A tyrosine projecting from a helix, beside an exposed strand edge, was the landmark of the site on the target, a DUF3168 domain-containing protein from Kurthia. Every structure and binding outcome described here was computed, and none was measured.

Target sequence: MVSFLALHTAVYQRLVNDAAVKALVYKDTKFKGVYDAVPNDAPFPYIVIGEPSESDFDVKLKETVETSLTIHTWSNKTGKTESYKLLQAVSDALTAFLIVTNYEVDYVKKVRISVFDDIDGVLRHGVLTFEYTLTKI

Starting minibinder: QSAANAFTLDFNNPPAFEVFLEVMELKLKNKDEGGLDAKDRKKLEELLERLERMLRQEDNFDEEDFQRFIDFFRQ

Co-folded model of the target and the binder:
């Protein structure tokens, strides 16, 4: 879907340029901390943008698409403070209005937040799912 | 996933998500400042009660997940 690329680009640019996100994940120009393909040597913490998925809902009359996008946060620090800072920063950055090329974007309608503790206790994994409604211009 | 799920919260109501963000902001303040003053502690308690009420209105509310969120919040 063309909407997948436009949404992914907007989300990537919002996250990689957000001051609060950068404060948590940015290391240098090689390791900006926001990835769609994680480098083998990426330092923690970092954020991964999942592939967008189209909702089962097709709105037939105005070329409106409901799209879900999943954001992953990864932390290897003891305790949960870093993970929740990541969740806060991502949430703040993505609740603001997005500019998606060739689409009108409704305000984020639904958010799901899950936190997983690694059984080994080494990694903390956050998952945020955002639902957007995009209407083609 | 190999990790145990600590909690899952669904926000089908944007105001509930905004309250969640306010709660998390106070958690960060508590951590950064070594505690909350009486005003902020009262605000936090009110926000948590409000968040719980709002989430209980959701069809998918899960008491155990909300308690796990509270436990996560307090760490």
């Amino acid at each position: 879907m063309v909407s997948f690329l436009a949404l992914h680009t907007a989300v990537y640019q919002r996250l990689v340029n957000d001051a609060a996100v950068k404060a948590l994940v940015y290391k240098d120009t090689k390791f900006k901390g926001v990835y769609d393909a994680v480098p083998n040597d990426a330092p923690f913490p970092y954020i991964v943008i999942g592939e967008p998925s189209e909702s089962d809902f097709d709105v037939k009359l105005k070329e409106t698409v409901e799209t879900s996008l999943t954001i992953h946060t990864w932390s290897n620090k003891t305790g949960k403070t870093e993970s929740y800072k990541l969740l806060q920063a991502v949430s703040d950055a993505l609740t603001a209005f997005l500019i998606v090329t060739n689409y009108e974007v409704d305000y984020v309608k639904k958010v799901r937040i899950s936190v997983f503790d690694d059984i080994d206790g080494v990694l903390r994994h956050g998952v945020l799912t955002f639902e957007y409604t995009l209407t083609k211009i | 996933q190999s990790a145990a799920n600590a909690f899952t919260l669904d926000f089908n109501n944007p105001p509930a998500f905004e309250v969640f963000l306010e709660v998390m902001e106070l958690k960060l303040k508590n951590k950064d400042e070594g505690g909350l003053d009486a005003k902020d502690r009262k605000k936090l308690e009110e926000l948590l009660e409000r968040l719980e009420r709002m989430l209980r209105q959701e069809d998918n509310f899960d008491e155990e997940d909300f308690q796990r969120f509270i436990d996560f919040f307090r760490q």

The binder paired a strand with target residues Val111 to Val115 and rested two helices against the target's Tyr84. Each step made one or more swaps in the baseline, the best design up to that point. Residues numbered up to 75 below are the binder's, and those from 80 onward are the target's.

The first step, S2D, changed a loop serine that grazed the target's Asp118 and Ile119. The swap left a stronger predicted binder and was kept. Asp2 only brushed Ile119, while Asp10 settled against Arg112 and Lys31 left Thr81. These contacts did not clearly explain the gain.

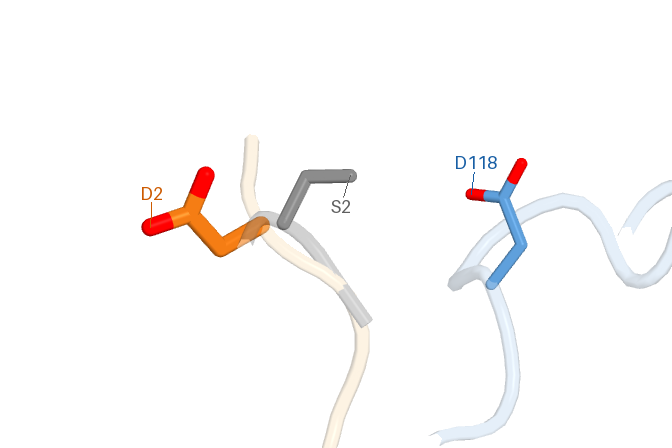
S2D near target Asp118, with the old side chain gray, the new one orange and the target's residues blue. Throughout, dashed lines are the polar contacts of just the one model drawn; the discussion ignores those that don't recur across predictions.

Next came A3H, F11T, M24R and L28I. Ala3 had skirted target residues 116 to 119, and Phe11, on the strand, had covered Val111 and Ile113. On the first helix, Met24 and Leu28 had met Tyr84, with Leu28 also reaching Lys85 and Gln88. The set seemed highly unfavorable to predicted binding and was dropped. No reliable pose emerged, perhaps because polar groups had replaced hydrophobic ones at positions 11 and 24.

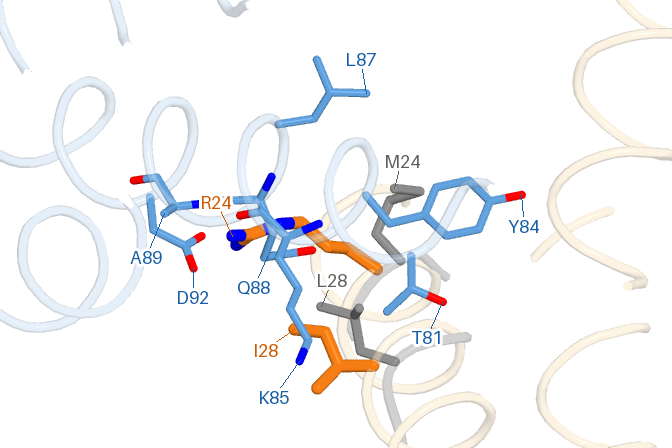
M24R and L28I overlaid on the earlier pose, near target Tyr84, Lys85 and Gln88.

F72Y added a hydroxyl to a ring on the third helix that lay against the target's Lys80, Tyr84 and Val115. When it was introduced, the modelled complex was much tighter, and the variant became the baseline. Tyr72 retained that packing and formed hydrogen bonds with Asp117 and Arg124. The likely reason was that the hydroxyl reached polar partners without costing the ring its seat.

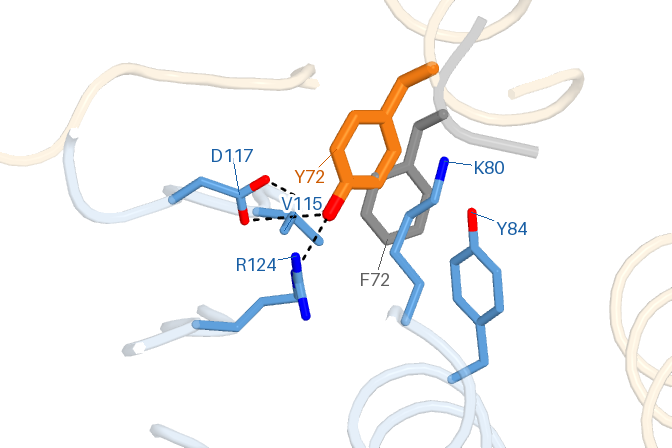
F72Y among target Lys80, Tyr84, Val115, Asp117 and Arg124.

A6G, F17L, L28I and Q75N followed. Ala6 had paired with the target's Val115, and Phe17 had touched Ser91, Thr95, Val111 and Ile113. Leu28 had lain across Tyr84, Lys85 and Gln88, and the terminal Gln75 had hydrogen-bonded to Lys80. In the model, these swaps appeared to improve binding, and all were retained. Gly6 and Asn75 made only glancing contact, Leu17 kept Val111, and Ile28 exchanged Gln88 for Thr81. Asn5 took over a backbone bond to Asp117 from Ala4. The fit may have improved overall, but no single swap could be credited.

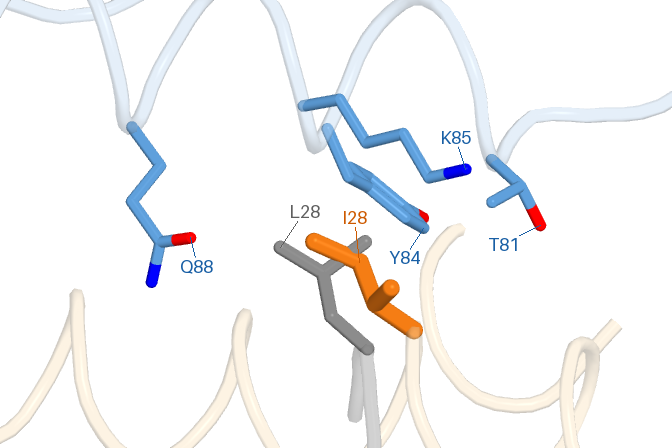
L28I beside target Thr81, Tyr84, Lys85 and Gln88.

N5R replaced the loop asparagine whose backbone paired with the target's Asp117. It left an about equally good predicted binder and was not adopted. Arg5 made the same bond, as might be expected of a contact between main-chain atoms.

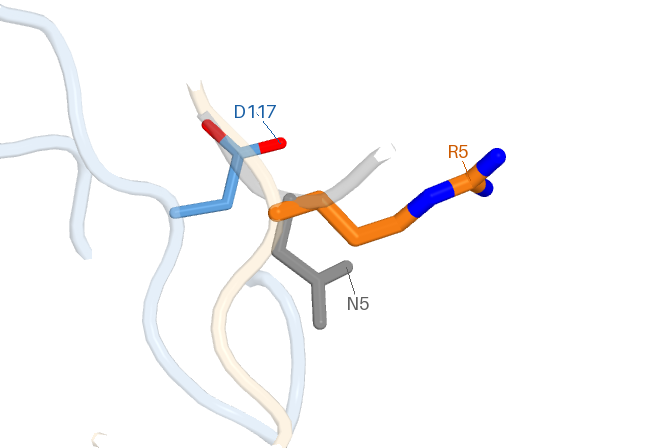
N5R beside target Asp117.

F11E altered the strand residue that paired with the target's Val111 and covered both Val111 and Ile113. Placed in the baseline, it seemed strongly unfavorable to computed binding and was rejected. The pose shifted, Glu11 paired with Ile113 instead, and Asp10 lost its salt bridge to Arg112. A carboxylate probably suited this hydrophobic patch too poorly to hold the strand in register.

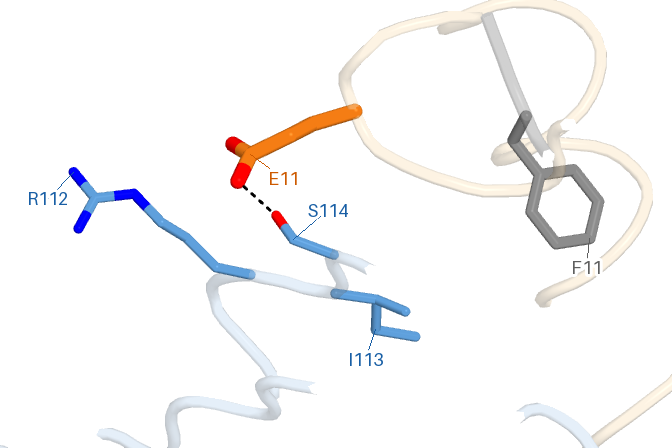
F11E near target Arg112, Ile113 and Ser114, with the earlier binder overlaid on the variant's pose.

Another step combined N5Q, D10N, F11L and L21K. Asn5 had bonded to the target's Asp117, Asp10 to Arg112, and Phe11 to Val111, while Leu21 on the first helix had touched Gln88 and Ser91. With these introduced, the predicted complex was far weaker, and the baseline stood. The binder could not be placed with confidence. Losing the salt bridge, removing the ring or adding a charge at position 21 could each have contributed.

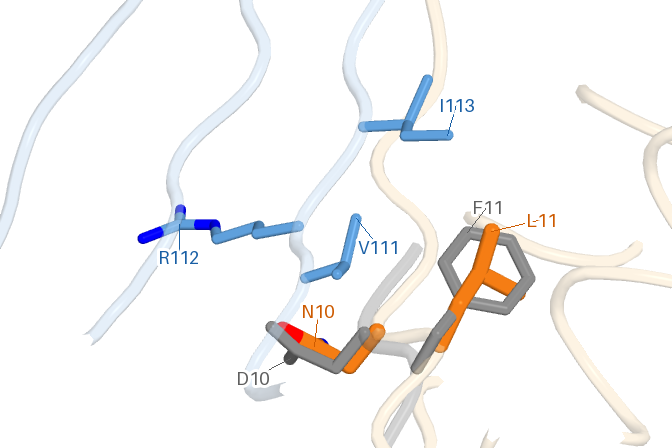
F11L and D10N near target Val111, Arg112 and Ile113.

N5R was then tried with V19T, M24L and K31E. Asn5 had paired with the target's Asp117; along the first helix, Val19 had no lasting partner, Met24 met Tyr84, and Lys31 met Thr81. In the model, the binder appeared better at binding, and this became the baseline. Arg5 added hydrogen bonds to the backbone of Asp118 and Ile119, and Leu24 reached Leu87 as well as Tyr84. Thr19 remained free and Glu31 stayed on Thr81. Since N5R alone had been neutral, fuller packing by Leu24 was a plausible, though unisolated, cause.

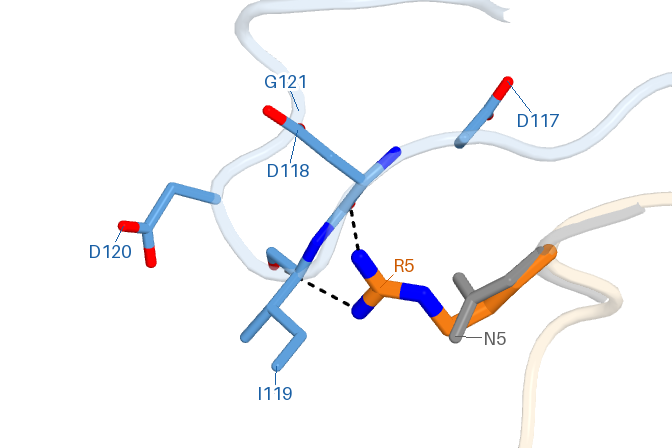
N5R beside target Asp117, Asp118 and Ile119.

R5N, E25N, K27Y and D32Y changed that loop arginine and part of the first helix. Glu25 had grazed the target's Gln88, Lys27 had leaned on Tyr84, and Asp32 had formed a salt bridge with Lys85. The swaps left a binder predicted to be about as good, and were set aside. Asn25 and Tyr32 hydrogen-bonded to Gln88 and Lys85 respectively, and Tyr27 also reached Lys80. These gains may have offset the loss of the salt bridge and Arg5's extra contacts.

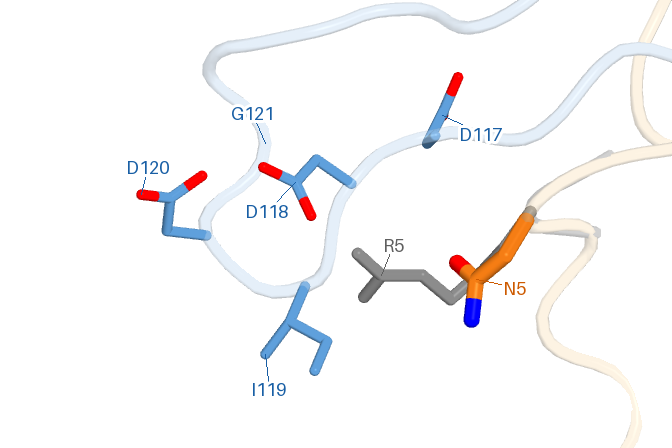
R5N near target residues Asp117 to Gly121.

R5N was next joined by D10E, K27L and D32K, at positions that had contacted the target's Asp117 to Ile119, Arg112, Tyr84 and Lys85 respectively. The combination seemed inconsequential for modelled binding and was not kept. Glu10 moved to Lys110, Leu27 stayed on Tyr84, and Lys32 touched Thr81 while lying near the like-charged Lys85. Both salt bridges had gone, suggesting that neither was essential.

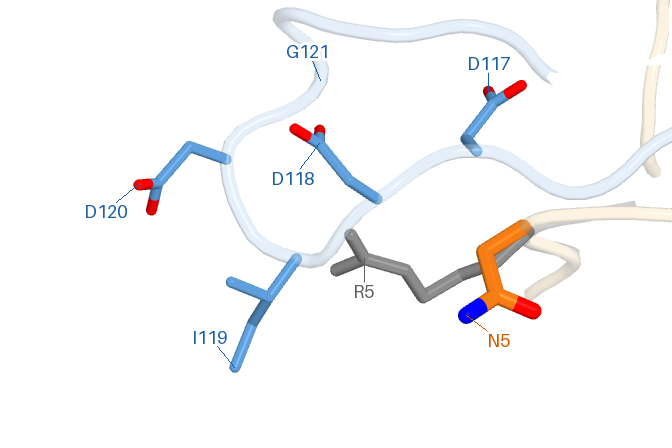
R5N with target Asp117, Asp118 and Ile119.

D10L, F11V, E25G and E31R came together. Asp10 had paired with the target's Arg112, Phe11 had covered Val111 and Ile113, Glu25 had brushed Gln88, and Glu31 had touched Thr81. Once they were introduced, the computed complex was much weaker, and the set was discarded. There was no dependable pose. Valine may have been too small to replace the ring, although glycine could also have loosened the helix.

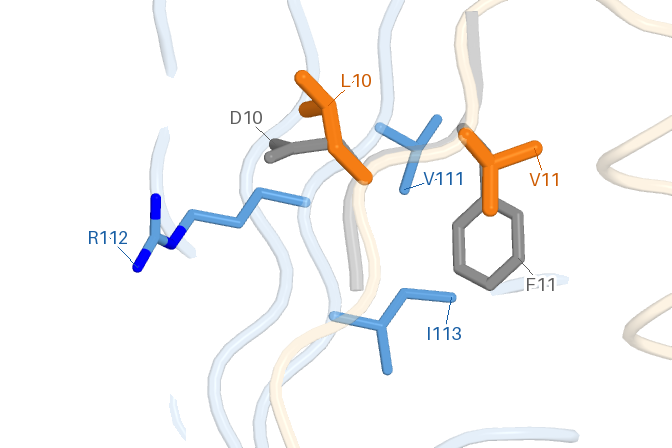
F11V and D10L near target Val111, Arg112 and Ile113.

L9V, N13W, D32S and Y72E followed. The backbones of Leu9 and Asn13 had paired with the target's Ile113 and Lys109, Asp32 had bridged to Lys85, and Tyr72 had spanned the site from Tyr84 to Asp117 and Arg124. In the model, the variant appeared far worse at binding and was dropped. Val9 kept its pairing, but Trp13 and Ser32 scarcely met the target. Glu72 bonded to Lys80 and Tyr84 yet lost Val115, Asp117 and Arg124, probably an important part of the cost.

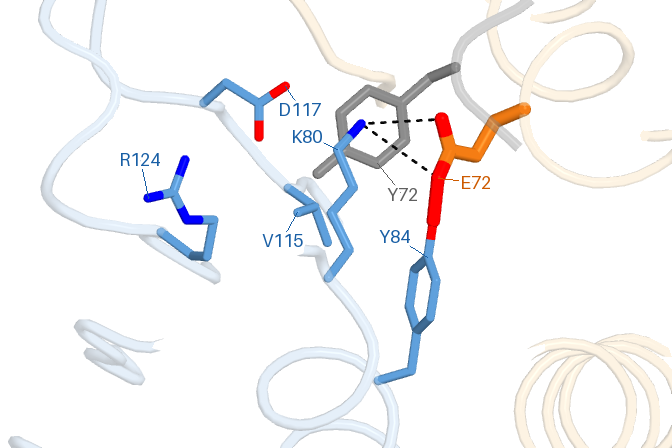
Y72E among target Lys80, Tyr84, Val115, Asp117 and Arg124.

R5N was then combined with P14M, E25Q and E31D. Arg5 had held target residues Asp117 to Ile119, Pro14 had rested on Tyr107, Glu25 had grazed Gln88, and Glu31 had met Thr81. This left a binder of similar predicted strength, so the baseline was unchanged. Asn5 kept Asp117, Met14 touched Thr95, Gln25 lay against Gln88, and Asp31 hydrogen-bonded to Thr81. These outer positions apparently accepted alternative contacts.

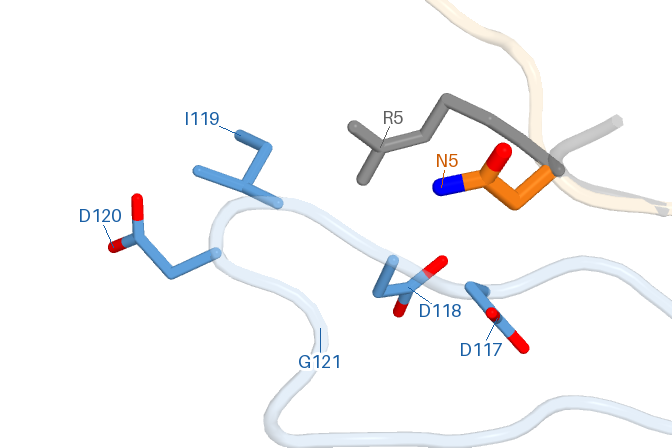
R5N alongside target residues Asp117 to Gly121.

G6Y, T8H, F11Y and I28S mainly concerned the strand. Gly6 had skimmed the target's Val115 and Phe116, Thr8 had hydrogen-bonded to Ser114, and Phe11 had covered Val111 and Ile113. On the helix, Ile28 had met Thr81, Tyr84 and Lys85. The set seemed very unfavorable to predicted binding and was rejected. No pose was trustworthy. A hydroxyl at position 11 may have lacked a partner, but crowding along the strand or lost helix packing was also plausible.

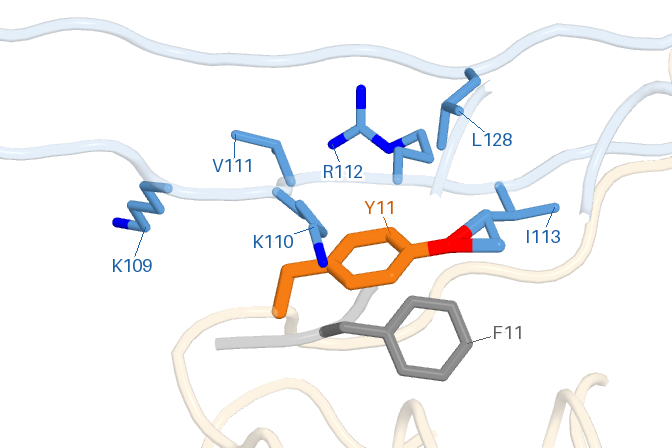
F11Y near target Val111, Ile113 and Leu128.

In the step comprising F7H, L9I, E25H and D32S, Phe7 had paired with and lain against the target's Val115, Leu9 had paired with Ile113, Glu25 had brushed Gln88, and Asp32 had bridged to Lys85. With these swaps, the modelled complex was far weaker, and the baseline held. The binder had no well-defined placement. As positions 25 and 32 had tolerated other changes, the strand swaps were likelier causes, particularly the more polar histidine against Val115.

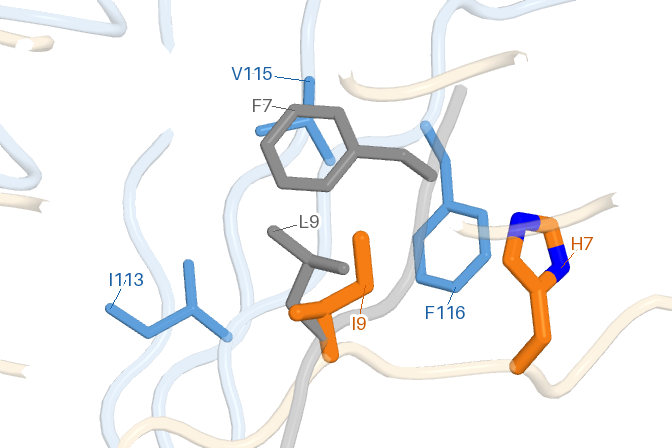
F7H and L9I overlaid on the earlier pose, near target Ile113, Val115 and Phe116.

R5Q, F11K, L17M and Y72W were also tried. Arg5 had contacted the target's Asp117 to Ile119, Phe11 and Leu17 had shared Val111, and Tyr72 had hydrogen-bonded to Asp117 and Arg124. In the model, the binder appeared much worse at binding, and the swaps were not kept. No convincing pose remained. Lysine presumably suited the hydrophobic patch poorly, and tryptophan brought extra bulk without the hydroxyl, but their effects could not be separated.

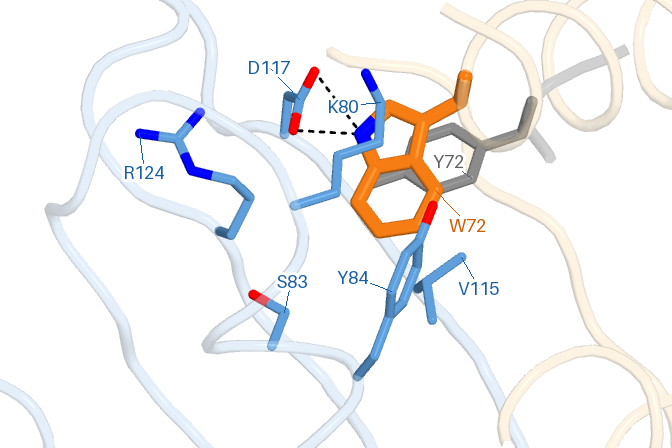
Y72W among target Lys80, Tyr84, Val115, Asp117 and Arg124.

The best design overall carried S2D, N5R, A6G, F17L, V19T, M24L, L28I, K31E, F72Y and Q75N. It was predicted to bind far better than the starting design, with a confidently modelled interface.

Final sequence: QDAARGFTLDFNNPPALETFLEVLELKIKNEDEGGLDAKDRKKLEELLERLERMLRQEDNFDEEDFQRFIDYFRN

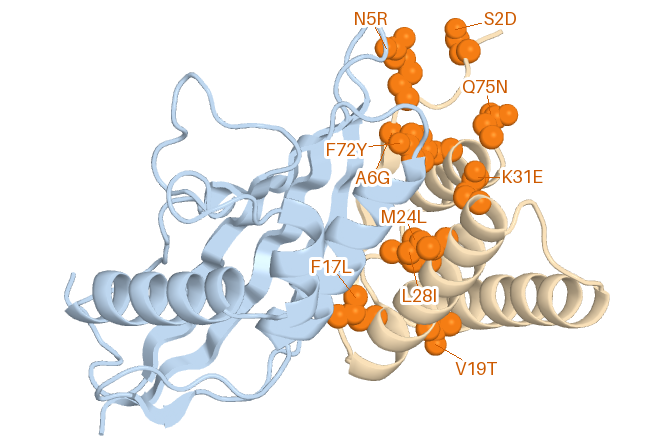
The final complex, with the target pale blue, the binder pale orange and side chains that differ from the start as orange spheres.

The predictions favored a binder whose strand paired with the target's Val111, Ile113 and Val115 and covered them with hydrophobic side chains. Phenylalanine was preferred at binder position 11, where every variant bearing a replacement fared far worse, although only glutamate was tested alone. Phe7 and Leu9 seemed worth preserving on less direct evidence. At position 72, the predictions favored tyrosine, with its ring against the target's Tyr84 and Val115 and its hydroxyl toward Asp117 and Arg124.

Aliphatic residues at binder positions 24 and 28 appeared to suit the surface around the target's Tyr84, whereas positions 5, 25, 27 and 31 allowed variety and the salt bridges from 10 and 32 seemed dispensable. The models argued against putting charge on the hydrophobic strand patch, giving up the tyrosine at 72, or expecting extra contacts at the rim to strengthen binding by themselves.